# Design review: a minibinder for the Ecm5 ARID domain

The target was the ARID domain of *Saccharomyces cerevisiae* Ecm5.

Target sequence: RTKIVDFYAKLYNFHNKIKKSTLTRIPSIDKRTLDLYRLRSCVKLRGGFNAVCEKKLWAQIGRELGYSGRIMSSLSTSLRSAYAKILLDFDIYEE

Starting binder: NELAELMAKSRLARRFYRQQLPVLRVHFREELGEEAGEALAREVKREFAEFLREEFPEVAAAEQQ

Here is the predicted structure of the unmutated complex.
């Protein structure tokens, strides 16, 4: 099983079996579905959610995910919010 | 009934994975090139289907009829 499928299987099981919530919709930013696997990888490479927030690296991550730099004022907020909703508790559970 | 509830849950899980496949396919093609990226996307799609059969075995059995 690929690492990508393993990630999504574990993430789905966490939300639906542990948190007892339904993870059926992934947000889109600038009309592009958010690549959760890449987003998590980018954040972990930089030392985790808190480190990214403290060092203000959300815009850099947004560019790496292929989002436009012209309308970036909301991008950082959107990425941080999506991460906090979908991935942060999962990261803590996996630790 | 319990089977109907499991079938509804299976459909929601399937929708979740189907949402991700297009963006993953784009990124695989960017990283690996068109041919290898498409091959990985097909493999990932197959593995998602396999996971769903393992997670919802009662649904998989019912759908084989």

All structures and outcomes below were computed predictions, and none was confirmed by experiment.

## 1. P22→K and H27→F

In the starting binder, the first template, P22 made no stable contact, while H27 hydrogen-bonded to target D35 and lay against target R38. The swaps were predicted to be neutral, and the template stayed. K22 found no partner. F27 still met target R38 but could not hydrogen-bond, and binder E30 and E31 lost their salt bridges to that arginine, suggesting these polar links were dispensable.

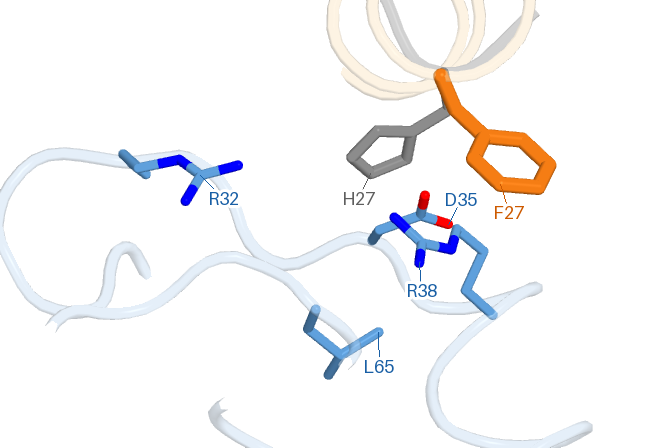
H27→F beside target R32, D35, R38 and L65, with the old side chain gray, the new one orange and target residues blue. In every panel, a dashed line is a polar contact in that particular model; the discussion ignores those that don't recur across predictions.

## 2. L12→Q and V23→P

Binder L12 touched target T24, and V23 rested on target T33 and D35. The design probably fell behind in the prediction and was dropped. Q12 added target T22 and P23 kept valine's partners, but binder H27 left target D35. Proline, lacking a backbone amide hydrogen, may have distorted the first helix.

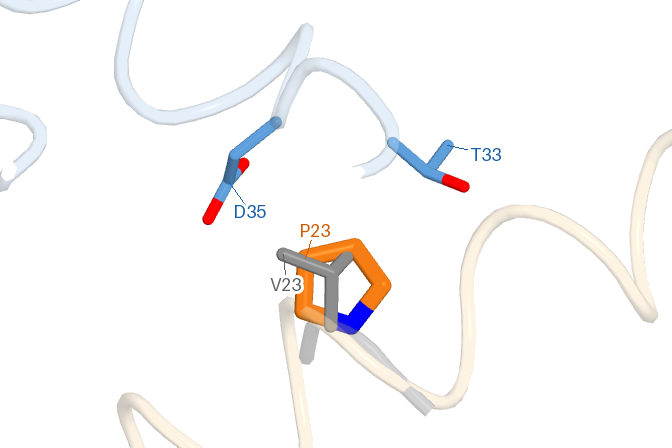
V23→P beside target T33 and D35.

## 3. L12→Q and H27→R

Glutamine again replaced the leucine at target T24, while arginine replaced the histidine at target D35 and R38. The prediction hardly moved, leaving the template in place. Q12 spanned target T22 and T24. R27 approached the like-charged target R38, which lost its salt bridges; new contacts from binder K9 and Q19 perhaps compensated.

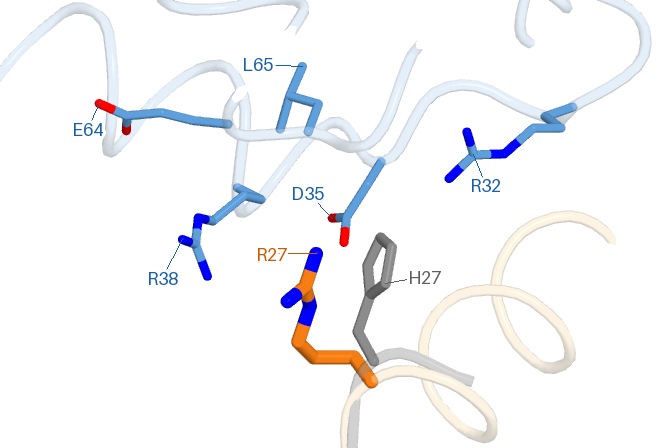
H27→R among target R32, D35, R38, E64 and L65.

## 4. Y17→L and V23→H

Binder Y17 leaned on target Y8, and V23 on target T33 and D35. This design came out ahead in the prediction and became the template. L17 still met target Y8, while H23 stayed against target D35 and hydrogen-bonded to the backbone of target T33. A polar ring may suit that loop, although neither swap was tested alone. The salt bridges to target R38 disappeared here too.

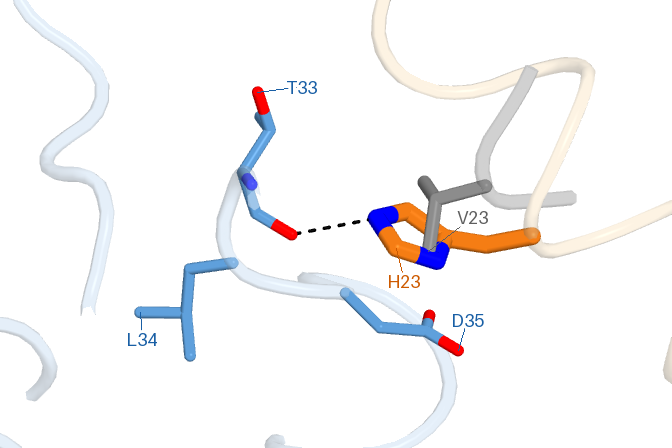
V23→H beside target T33, L34 and D35.

## 5. K9→E and A62→L

Binder K9 grazed target Y12, and A62, in the third helix, had no lasting partner. The pair was predicted to be harmless but was not kept. E9 and L62 remained just as peripheral, which probably explained the indifference.

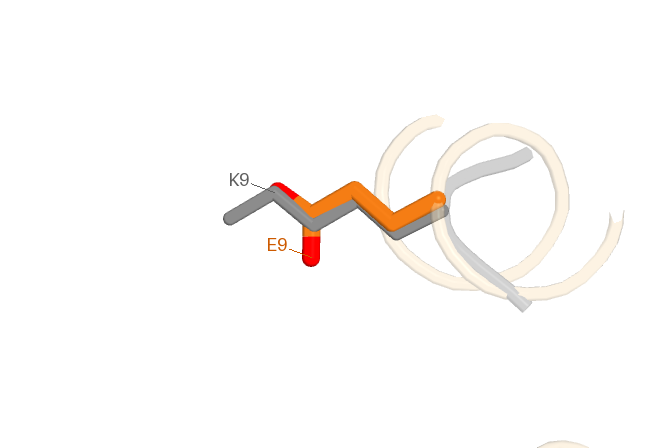
K9→E, with no target residue near enough to draw.

## 6. H23→P and F56→Y

Binder H23 engaged target T33 and D35, while F56, in a binder loop, brushed target Y12. The swaps were predicted to be severely deleterious and were discarded. The binder could not be placed reliably, so its contacts could not be read. Helix disruption by proline was a plausible cause.

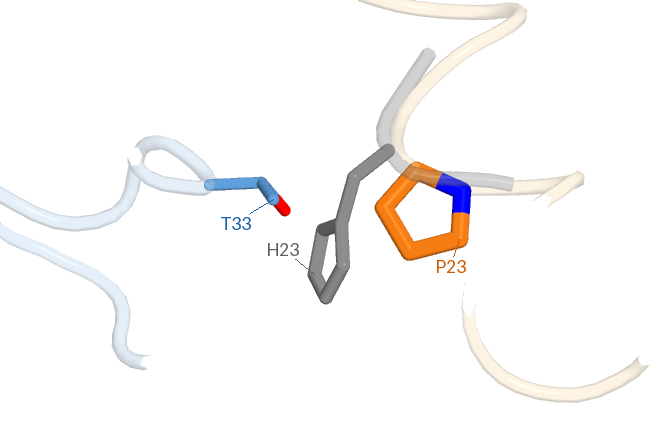
H23→P near target T33, with the old binder overlaid on the new pose.

## 7. K9→E and L12→Q

Early in the first helix, K9 skimmed target Y12 and L12 touched target T24. The design came out level in the prediction, so the template stood. The E9 backbone hydrogen-bonded to target Y12, and Q12 reached target T22 and T24. These additions at the rim apparently counted for little.

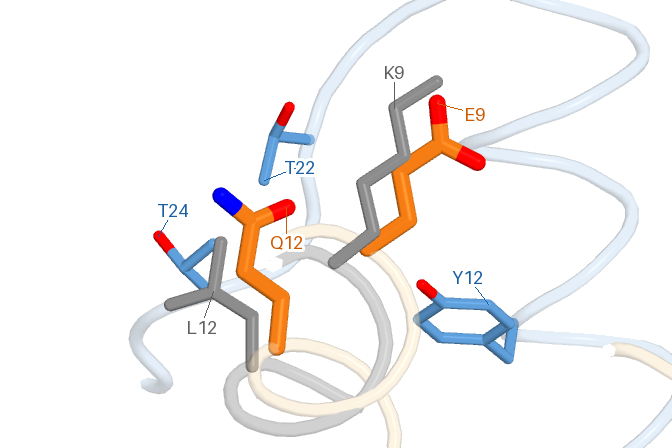
L12→Q and K9→E with target Y12, T22 and T24.

## 8. L12→T and E47→Q

Binder L12 met target T24. In the second helix, E47 lay against target R1, T2 and V5, hydrogen-bonding to the threonine's backbone and side chain. Predicted to be harmful, the swaps were dropped. T12 only grazed target T22 and T24, while Q47 kept the hydrogen bonds but no longer packed against target T2. Looser packing or the lost negative charge near target R1 could have been responsible.

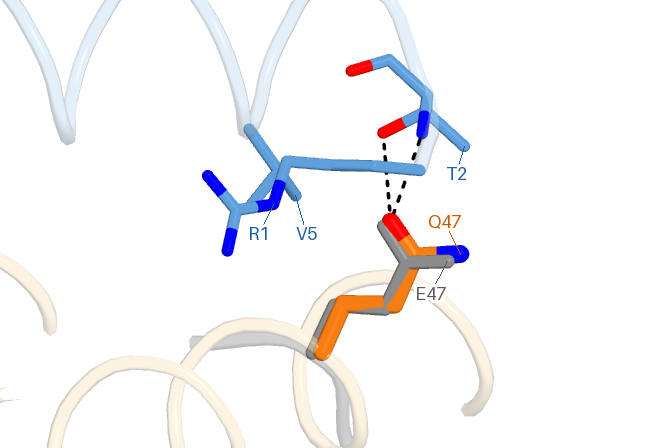
E47→Q beside target R1, T2 and V5.

## 9. L24→I and E47→T

Binder L24 nestled among target I4, Y8 and Y37, and E47 held target R1, T2 and V5. The prediction put this design far behind the template, which stayed. I24 lost target Y37, and T47 gave up the hydrogen bonds, scarcely reaching target V5. Threonine was probably too short, and both replacements are β-branched, which helices tend to disfavor.

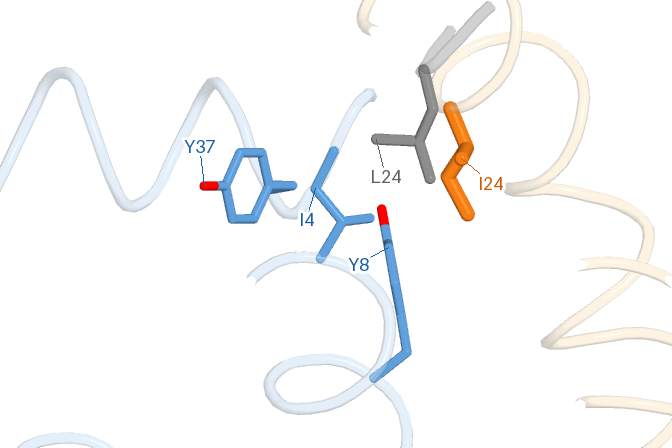
L24→I among target I4, Y8 and Y37.

## 10. H27→R and A36→E

In this template, neither H27 nor the second helix's A36 touched the target consistently. The swaps were predicted to be beneficial and were carried forward. R27 lay against target R38 despite their like charges, binder H23 packed against target T33, and E36 made no stable contact. The contacts did not clearly explain the gain, and R27 had been part of a neutral pair in design 3.

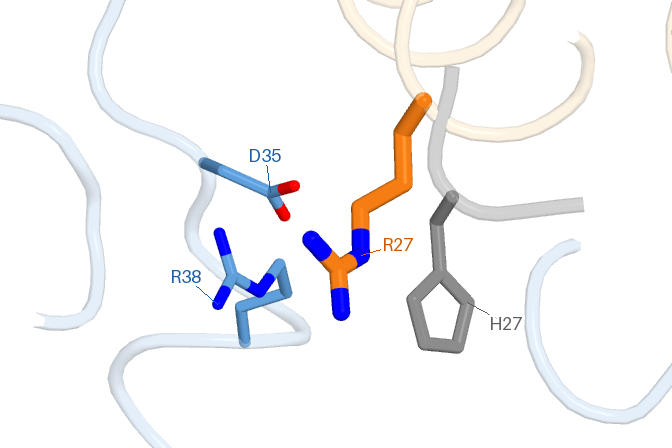
H27→R beside target D35 and R38.

## 11. Q20→W and F48→Y

Binder Q20 sat against target Y8 and I26, and F48 covered target V5 and Y8. This pair was predicted to be very harmful and was rejected. W20 added target I4, but binder L24 lost it, and Y48 retained only a glancing touch on target V5. The bulky indole or the added hydroxyl may have disrupted a closely fitted hydrophobic center.

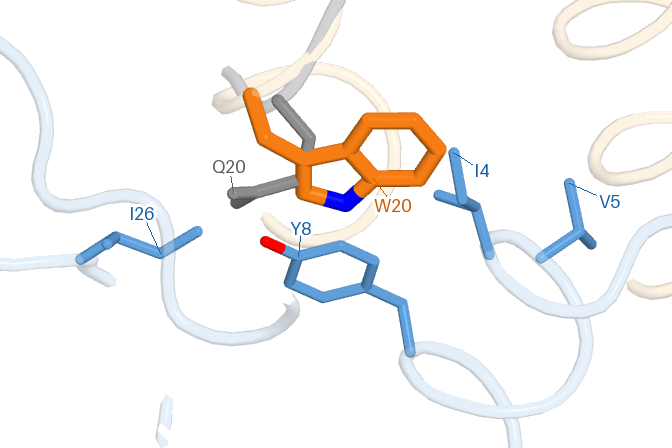
Q20→W among target I4, V5, Y8 and I26.

## 12. H23→V and R27→H

Both positions reverted to their starting residues; H23 had touched target T33 and D35, and R27 target R38. The design came out behind in the prediction and was set aside. V23 lost target T33, while H27 hydrogen-bonded to target D35 and R38. Binder F16 lost target Y12 and binder L24 lost target I4, possibly outweighing those bonds.

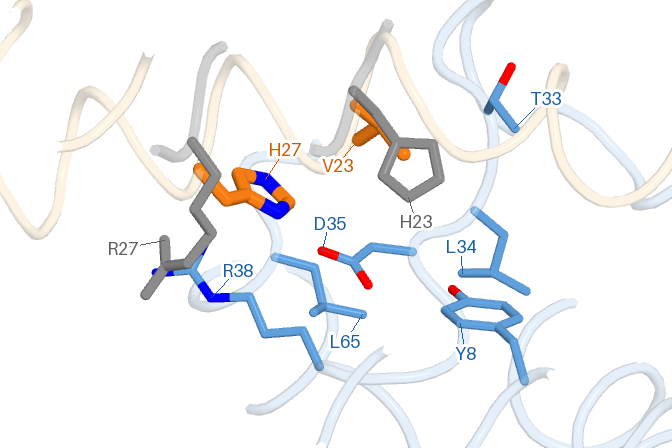
R27→H and H23→V with target Y8, T33, L34, D35, R38 and L65.

## 13. E43→R and F56→Y

Binder E43, in the second helix, only brushed target T2, as binder F56 did target Y12. The swaps were predicted to be helpful, and the design became the template. R43 settled against target T2, while Y56 lightly touched target Y12 and N16. Arginine's longer reach offered a possible explanation, though its share could not be separated from tyrosine's.

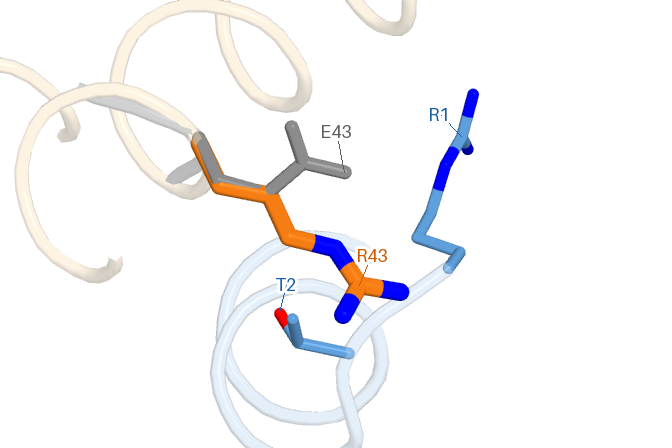
E43→R beside target R1 and T2.

## 14. L12→Q and A13→G

Binder L12 now rested on target T22, and A13 on target Y12. The predicted effect was neutral, and neither swap was retained. Q12 added target T24, while G13, without a methyl group, nearly lost target Y12. Gains elsewhere, including a salt bridge from binder E50 to target R1, may have offset that loss.

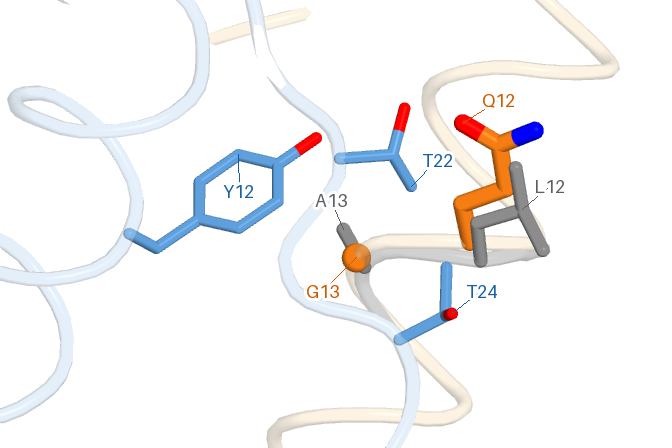
L12→Q and A13→G with target Y12, T22 and T24.

## 15. K9→E and L12→Q

The pair from design 7 returned, with K9 grazing target Y12 and L12 touching target T22. It was predicted to be deleterious on this template and was dropped. E9 formed a salt bridge with target K17, and Q12 kept target T22 while hydrogen-bonding to the backbone of target L23. These favorable-looking contacts did not explain the decline.

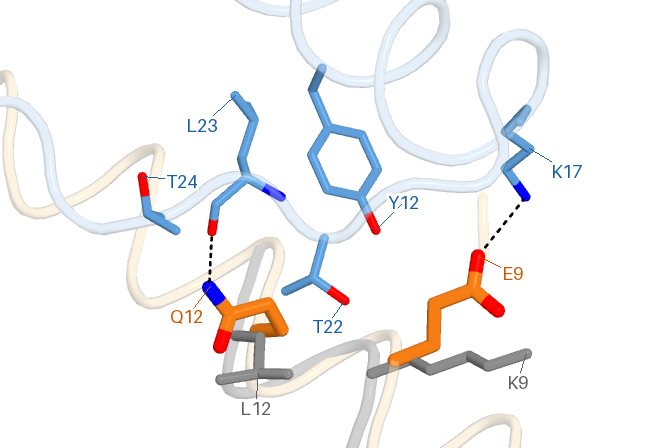
L12→Q and K9→E with target Y12, K17, T22, L23 and T24.

## 16. A13→G and P22→K

Binder A13 abutted target Y12, whereas P22 had no regular partner. The design fell far behind in the prediction and was discarded. G13 only skimmed target Y12 and L23, K22 stayed free, and binder F16 lost target Y8 and Y12. Each swap had appeared in a neutral pair, so together they may have altered the first helix enough to unseat F16.

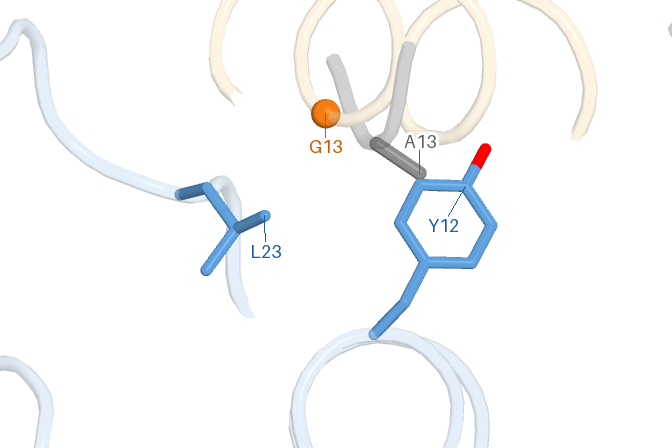
A13→G near target Y12 and L23, with the old binder overlaid on the new pose.

## 17. L17→M and H23→P

Binder L17 contacted target Y8, and H23 target T33 and D35. The swaps were predicted to be strongly harmful, leaving the template unchanged. M17 reached target Y8 and Y12, while P23 lost target T33. Proline was the likelier cause, given designs 2 and 6, though it was never tested alone.

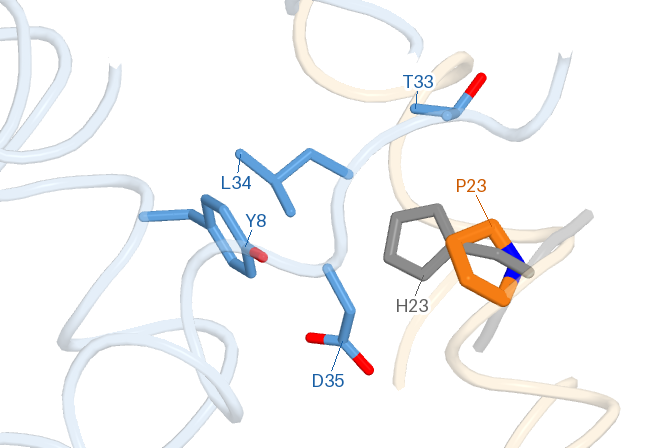
H23→P with target Y8, T33, L34 and D35.

## What the predictions favored

Design 13 was the best overall, far ahead of the start in the prediction and with a confidently modelled interface. It carried Y17→L, V23→H, H27→R, A36→E, E43→R and F56→Y.

Final binder: NELAELMAKSRLARRFLRQQLPHLRVRFREELGEEEGEALARRVKREFAEFLREEYPEVAAAEQQ

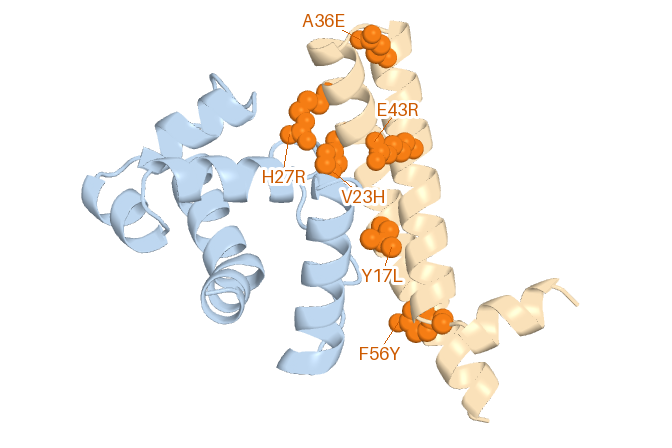
The final complex, with the target pale blue, the binder pale orange and side chains changed from the start as orange spheres.

The predictions favored a closely fitted, mostly hydrophobic center. Binder A13, F16, L17 and Q20 covered target Y8 and Y12; binder L24 and F28 met target I4; and binder V44, F48 and F51 lined target V5, Y8 and A9.

Around that center, they favored polar side chains with enough reach: binder H23 at target T33 and D35, binder R27 salt-bridged to target D35, and binder R43 and E47 at target T2. Binder E54 and E55, never varied, paired with target R1 and K17. Salt bridges to target R38 appeared dispensable, and extra polar contacts from binder positions 9 and 12 brought no predicted gain.

The binder swaps to avoid, all judged from pairs, were proline at 23, tryptophan at 20 with tyrosine at 48, isoleucine at 24 with threonine at 47, threonine at 12 with glutamine at 47, and glycine at 13 with lysine at 22.